Engineer: A helix glutamate, beside a loop carrying a phenylalanine, marks this site on the XRE family transcriptional regulator from Enhydrobacter aerosaccus.

The target sequence is: MDMRKLVGRNVRRIRLKKGLTQEKLVDISGFSQQYISGLEQGNRNPTVVTVYEIANALGVSHLDLLRPPKRR

The starting nanobody is: QVQLVESGGGLVQPGGRLRLSCAASGFTSDPDVMQWYRQSPGTERELVAAIQLLSGFTDYGDSVKGRFTISRDNAKTTVYLEMNSLKPEDTATYYCSARVGLTKYWGRGTQVTVSS

Predicted structure:
């Protein structure tokens, strides 16, 4: 399991569920467009604190960003 | 009452430098992030710099990377924008913002004009 891809997928999923563009998340969170785009693609390895900061910007728990994919 | 008060703007020659300050008061909880934006007439507001107050992580708009530095005081009530190697295209009104939870607060802005 690649945790970077897991976090990235959760950030994208939650952002889209809340009707936010990446540009709006950049505005809310204070992370750059390059950072947010790379995070969602699984190309960033965020610290635990950064995961918490992104979750706060999305209005969710950091636990929601660490949620594993559904079983198949 | 929450207030954000910018200061330090002015007229400066190309290649010069300025330091902007944003004093925050009236917050019942510390902001999660503080940011600098700028806007020139006829353009959309643009993010210049941000600092995450918990981690100290900083990030910048592409046009200012390497020239501007955002920082904060130890009490986390004032943030600064050090502006070096200023160019005419940096001319704008600079706004401070702070986010607490999902609520964003704005200052009134300070004018920076870069002209010979």
């Amino acid at each position: 399991m690649d945790m970077r891809k897991l976090v990235g997928r959760n950030v994208r999923r939650i952002r889209l569920k809340k009707g936010l563009t990446q540009e709006k998340l950049v505005d809310i969170s204070g992370f750059s467009q390059q950072y947010i785009s790379g995070l969602e693609q699984g190309n960033r390895n965020p610290t635990v604190v950064t995961v918490y900061e992104i979750a706060n910007a999305l209005g969710v728990s950091h636990l929601d960003l660490l949620r594993p994919p559904k079983r198949r | 009452q929450v207030q954000l008060v910018e200061s330090g703007g002015g007229l400066v020659q190309p290649g010069g430098r300025l330091r902007l300050s944003c004093a925050a008061s009236g917050f019942t909880s510390d902001p999660d992030v503080m940011q600098w934006y700028r806007q020139s007439p006829g353009t959309e507001r643009e993010l210049v710099a941000a600092i995450q107050l918990l981690s100290g992580f900083t990030d910048y708009g592409d046009s200012v990377k390497g020239r501007f530095t955002i920082s904060r005081d130890n009490a986390k009530t004032t943030v600064y924008l050090e502006m070096n190697s200023l160019k005419p295209e940096d001319t704008a009104t600079y706004y401070c913002s702070a986010r607490v939870g999902l609520t964003k607060y704005w200052g009134r802005g300070t004018q920076v004009t870069v002209s010979s």

How do they meet?

Analyst: The binder's CDR2 covers that glutamate, Glu53, and the loop from Gly30 to Ser32, while CDR1, CDR3 and framework Tyr37 converge on the target's Asp27. Numbering is sequential, not by an antibody scheme. All structures and outcomes here are model predictions, untested by experiment.

Engineer: Is binding preserved, improved or reduced following V33Y?

Analyst: Preserved, by prediction, so the parent sequence stays. In CDR1, Val33 only grazes the target, whereas tyrosine rests on its Ser29 and Gly30 and hydrogen-bonds to its Asp27 backbone. The binder's Gln35 and Tyr37 lose their bonds to Asp27, however, which may cancel the gains.

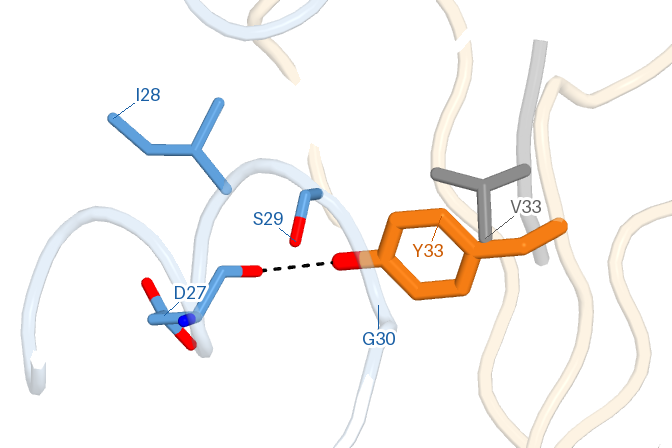
V33Y, old side chain gray and new orange, with target Asp27, Ile28, Ser29 and Gly30 in blue. Throughout, dashed lines are the polar contacts of just the one model drawn; the description keeps to bonds found in a majority of the models.

Engineer: If we swap in R99I, does the binder hold on any differently?

Analyst: Yes, its predicted hold is far weaker. Arg99 in CDR3 lies against the target's Ile28 and Ala57 and hydrogen-bonds to the Ile28 backbone. Isoleucine gives no reliable binding pose, perhaps because its short, branched side chain can neither reach as far nor donate that bond.

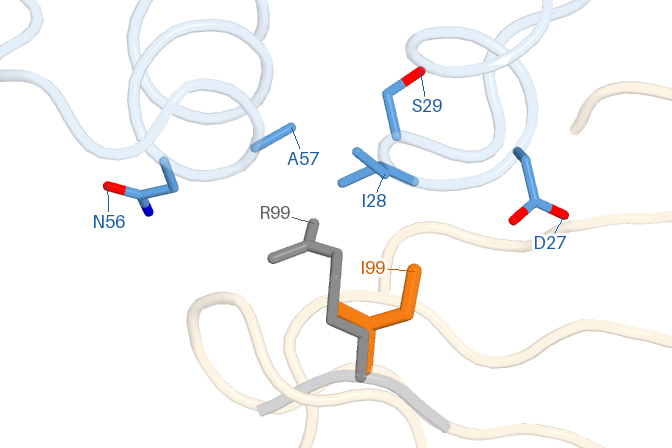
R99I laid onto the parent's pose, with target Asp27, Ile28, Asn56 and Ala57.

Engineer: Is Q35L a stronger binder than the parent sequence, or a weaker one?

Analyst: Stronger in the model, and it becomes the parent sequence. This CDR1 position gives up a hydrogen bond to the target's Asp27 backbone and only brushes Asp27 and Gly30, while the binder's Asp59 gains contact with target Phe31. Possibly leucine is easier to shield from water than an amide.

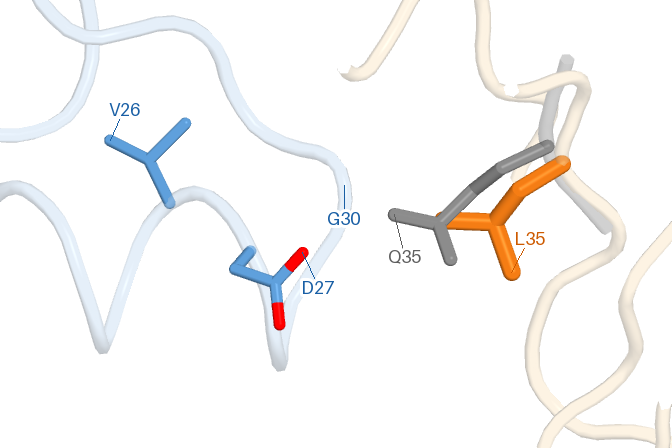
Q35L beside target Val26, Asp27 and Gly30.

Engineer: Does D59L preserve, improve or reduce binding?

Analyst: It sharply reduces predicted binding. Asp59 in CDR2 hydrogen-bonds to both the backbone and the hydroxyl of the target's Ser32. Leucine is similar in size but cannot accept those bonds, which probably explains why the binder's placement becomes uncertain.

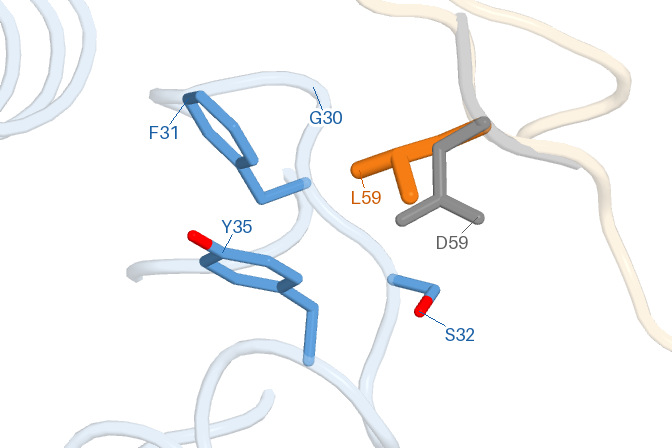
D59L laid onto the parent's pose, with target Gly30, Phe31, Ser32 and Tyr35.

Engineer: With Q52F+L102R, does the hold change?

Analyst: Yes, the modelled hold is much worse, with no dependable pose. Gln52 in CDR2 bonds to the target's Ser29 backbone and fits against its Phe31 and Glu53, while Leu102 in CDR3 makes only glancing contact. A rigid ring may not suit glutamine's place, but either mutation could be responsible.

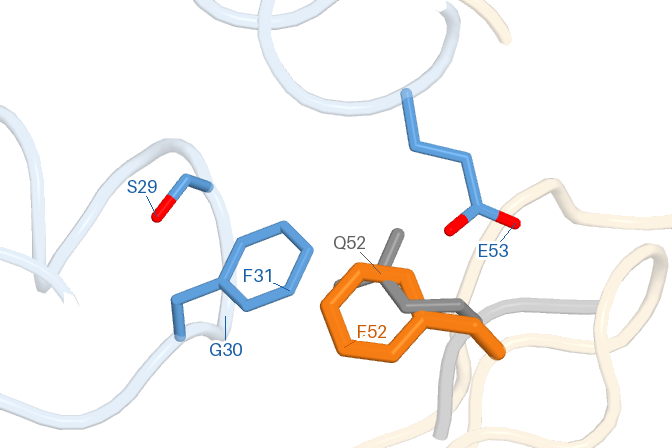
Q52F with target Ser29, Gly30, Phe31 and Glu53.

Engineer: Which better describes S55H, stronger or weaker?

Analyst: Far weaker, as computed. Ser55 in CDR2 touches the target's Val49 and holds its Glu53 through both backbone and hydroxyl, a good arrangement for a carboxylate. Histidine yields no convincing complex and is plausibly too bulky for that close approach.

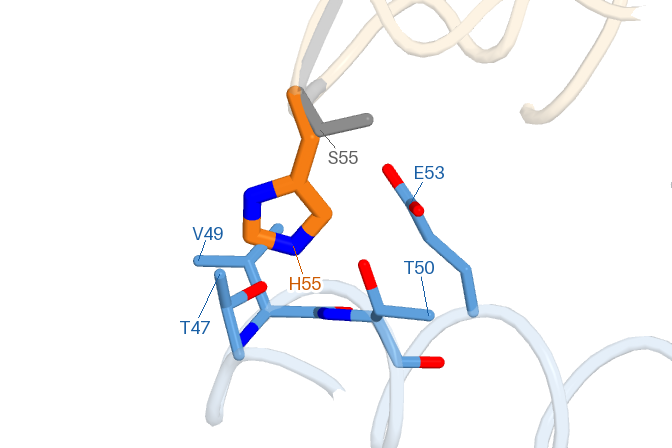
S55H laid onto the parent's pose, with target Thr47, Val49, Thr50 and Glu53.

Engineer: Is binding preserved, improved or reduced after D30S+L35Q?

Analyst: Reduced, in the prediction. Binder position 30 in CDR1 has no lasting target contact either way, and Gln35 recovers its bond to the target's Asp27 backbone. Since Q35L helps on its own, the reversal is the likely cause. An extra hydrogen bond is not automatically a gain.

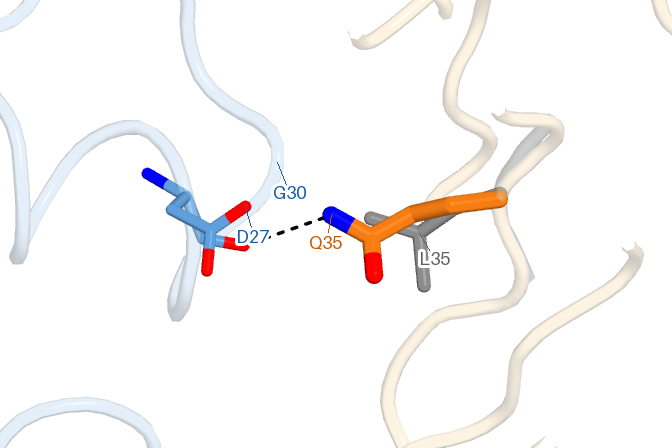
L35Q beside target Asp27 and Gly30.

Engineer: If we swap in G101S+L102I, is the grip any different?

Analyst: Yes, it is expected to loosen. Both CDR3 positions only skim the target around Asn56, before and after, and the binder's Asp62 even gains a hydrogen bond to target Gln34. The contacts do not explain this round.

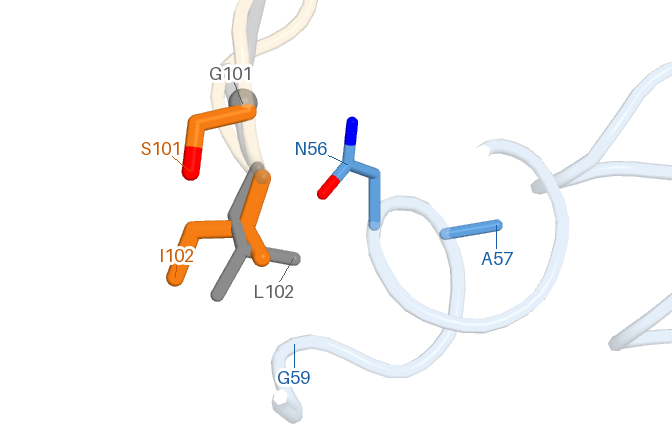
G101S+L102I with target Asn56, Ala57 and Gly59.

Engineer: Does Q52A make a stronger binder or a weaker one?

Analyst: A much weaker one, by prediction, without a settled pose. Alanine cannot bond to the target's Ser29 backbone or fill the space by Phe31 and Glu53. That suggests the binder's glutamine actively contributes, since crowding is hardly the problem here.

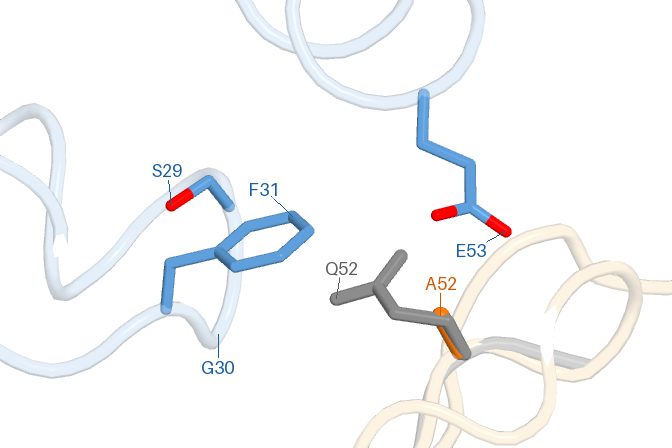
Q52A laid onto the parent's pose, with target Ser29, Gly30, Phe31 and Glu53.

Engineer: Following S55E, is binding preserved, improved or reduced?

Analyst: Greatly reduced in the model, with no trustworthy placement. A hydroxyl that bonds to the target's Glu53 becomes a carboxylate that would repel it. Histidine also fares badly, so size and the lost hydroxyl may matter as much as charge.

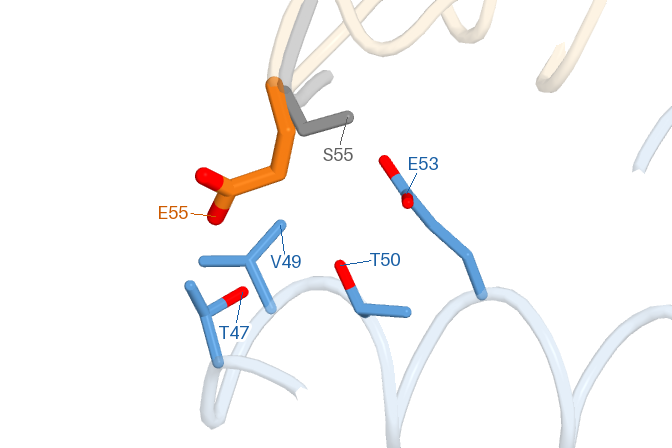
S55E laid onto the parent's pose, with target Thr47, Val49, Thr50 and Glu53.

Engineer: Does the binder hold on differently with F57D?

Analyst: Not really; the predicted hold is about the same, and the parent sequence stays. This CDR2 residue loses aromatic contact with the target's Phe31 and Tyr35 and brings a negative charge near Glu53. Both look unfavorable, so the contacts leave this tolerance unexplained.

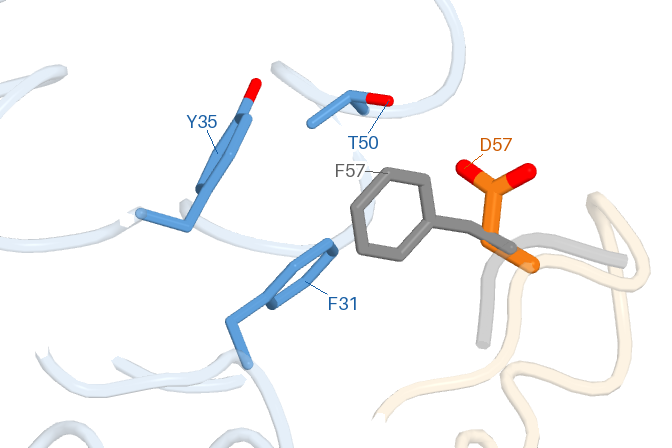
F57D with target Phe31, Tyr35 and Thr50.

Engineer: Is Q52R+K104R stronger or weaker than the parent sequence?

Analyst: Far weaker, as modelled, and no clear pose emerges. Lys104 in CDR3 forms a salt bridge with the target's Asp27, and arginine keeps that charge. Replacing the binder's Gln52 looks more disruptive, given the alanine result, though the pair does not separate them.

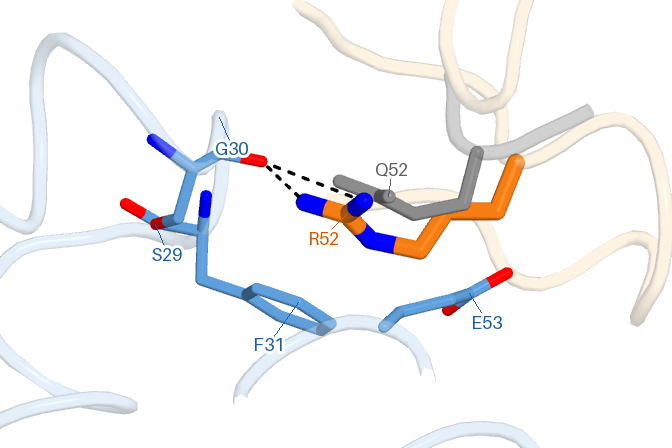
Q52R with target Ser29, Gly30, Phe31 and Glu53.

Engineer: Does G101R+K104R preserve, improve or reduce binding?

Analyst: It preserves predicted binding and is not carried forward. Binder position 101 still hardly reaches the target's Asn56. Arg104 keeps the salt bridge to target Asp27, although it loses the backbone bond and approaches the target's positive Lys24. This strengthens the suspicion against Q52R in the previous round.

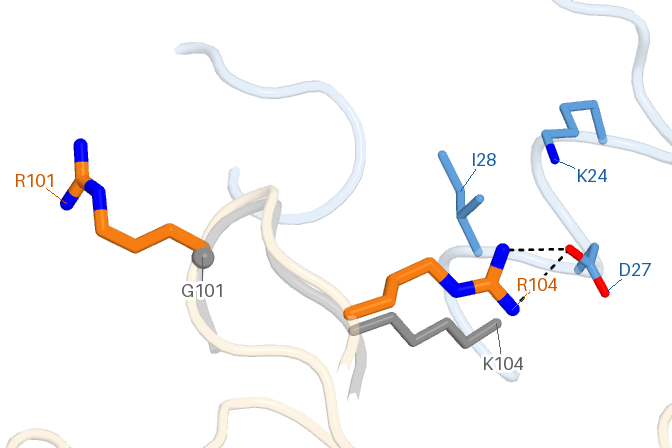
G101R+K104R with target Lys24, Asp27 and Ile28.

Engineer: If we swap in Q52N, does the hold change?

Analyst: Yes, the computed hold drops steeply and the pose becomes unreliable. Asparagine keeps the amide but is one carbon shorter. The binder apparently needs glutamine's length to bring that group to the target's Ser29 backbone.

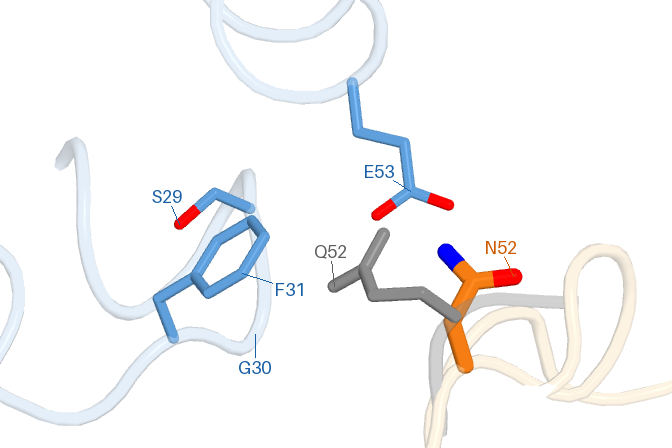
Q52N with target Ser29, Gly30, Phe31 and Glu53.

Engineer: Which describes L54M+K104G, stronger or weaker?

Analyst: Much weaker by prediction, with no well-defined complex. Leu54 in CDR2 sits against the target's Val49 and Tyr52, where flexible methionine may fit differently. Glycine removes the binder's salt bridge and hydrogen bond from position 104 to target Asp27. Neither mutation can be blamed alone.

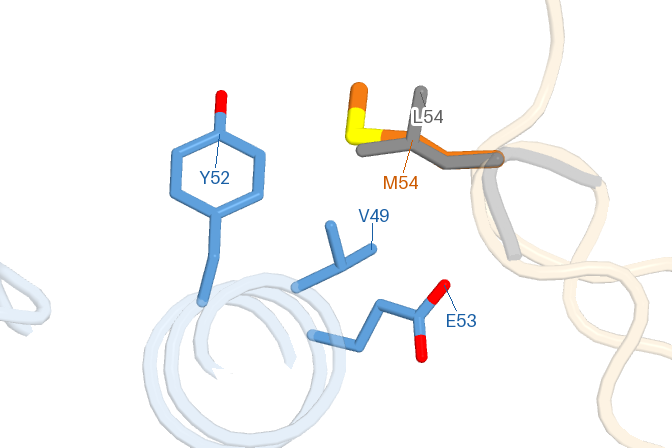
L54M laid onto the parent's pose, with target Val49, Tyr52 and Glu53.

Engineer: Is binding preserved, improved or reduced following L102Q?

Analyst: Improved in the model, so it joins Q35L in the parent sequence. Leucine merely brushes the target's Asn56, Ala57 and Gly59, whereas glutamine hydrogen-bonds to the Asn56 backbone. Helix ends often expose carbonyls, which may favor an amide here. The binder's Asp62 also gains a bond to target Gln34.

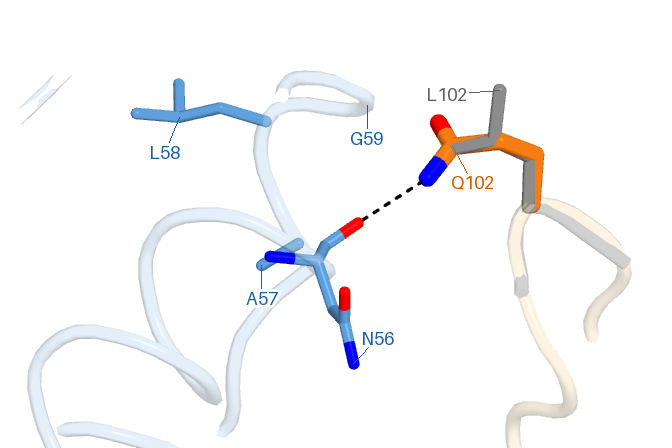
L102Q with target Asn56, Ala57, Leu58 and Gly59.

Engineer: With D32V+F57L, does the binder hold on any differently?

Analyst: Yes, it is predicted to hold far better, and both enter the parent sequence. In CDR1, Asp32 scarcely meets the target, but Val32 rests on its Glu53. Leu57 trades close contact with target Phe31 and Tyr35 for a light touch on Phe31 and Thr50. The binder's Arg99 adds a bond to target Asn56, its Gln102 reaches target Gly59, and its Leu54 shifts from target Val49 to Glu53. Removing a negative charge near Glu53 may help, but neither mutation is isolated.

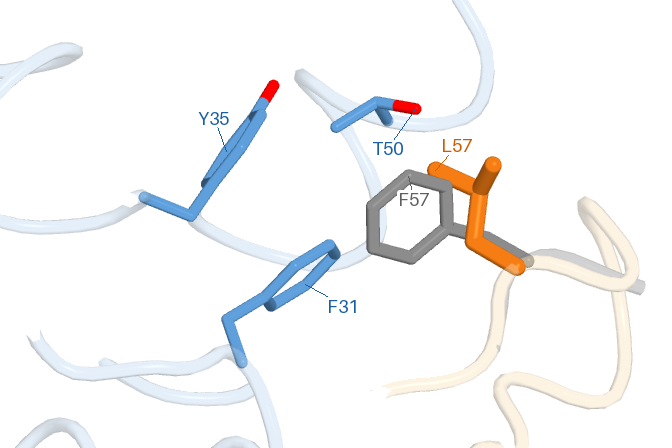
F57L with target Phe31, Tyr35 and Thr50.

Engineer: Is L54K a stronger binder or a weaker one?

Analyst: A far weaker one, as computed. Leucine lies against the target's Tyr52 and Glu53. Lysine finds no stable contact despite the nearby acid, and the binder's Ser55 loses its backbone bond to Glu53. Nonpolar packing seems to keep this loop seated.

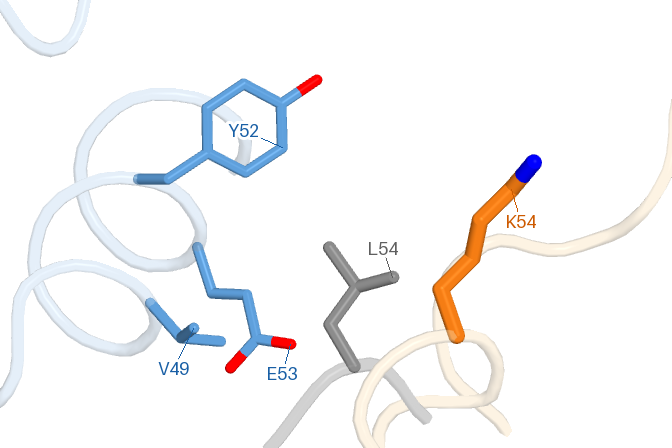
L54K with target Val49, Tyr52 and Glu53.

Engineer: Does R99L preserve, improve or reduce binding?

Analyst: It greatly reduces predicted binding, leaving no credible pose. Leucine cannot replace arginine's hydrogen bonds to the target's Asn56 and Ile28 backbone. As with isoleucine, hydrophobic bulk seems no substitute for a long side chain with a polar tip.

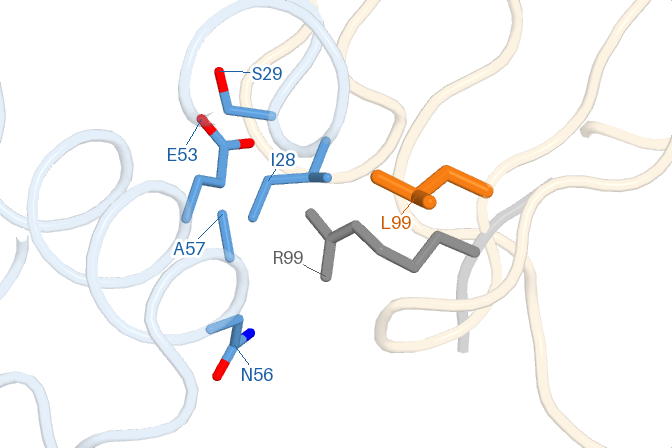
R99L with target Ile28, Ser29, Glu53, Asn56 and Ala57.

Engineer: Which design comes out best?

Analyst: The one carrying D32V+Q35L+F57L+L102Q, predicted to bind far better than the start, with a confidently modelled interface.

Its sequence is: QVQLVESGGGLVQPGGRLRLSCAASGFTSDPVVMLWYRQSPGTERELVAAIQLLSGLTDYGDSVKGRFTISRDNAKTTVYLEMNSLKPEDTATYYCSARVGQTKYWGRGTQVTVSS

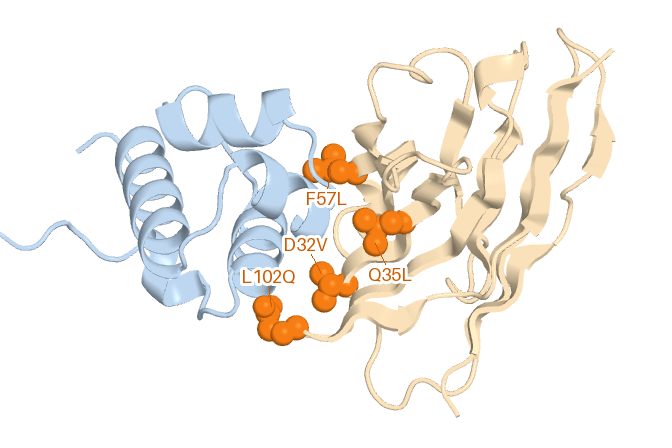
The final complex, target pale blue and binder pale orange, with side chains that differ from the start as orange spheres.

Engineer: What does this target want from a binder?

Analyst: The predictions favor precisely placed hydrogen bonds, many to the target's backbone. In CDR2, that means Gln52's long amide for target Ser29, a small Ser55 for target Glu53, and Asp59's carboxylate for target Ser32. In CDR3, it means Arg99 and Gln102 for the target's helix ends around Ile28 and Asn56. The binder's Tyr37 and a positive residue at 104 attend to target Asp27.

Around these, the favored design has nonpolar side chains at binder positions 32, 35, 54 and 57, although Val32 and Leu57 are supported only as a pair, and 57 also tolerates aspartate. The predictions argue against replacing the binder's Gln52, enlarging Ser55, making Asp59 or Arg99 hydrophobic, or putting lysine at 54 simply because an acid is nearby.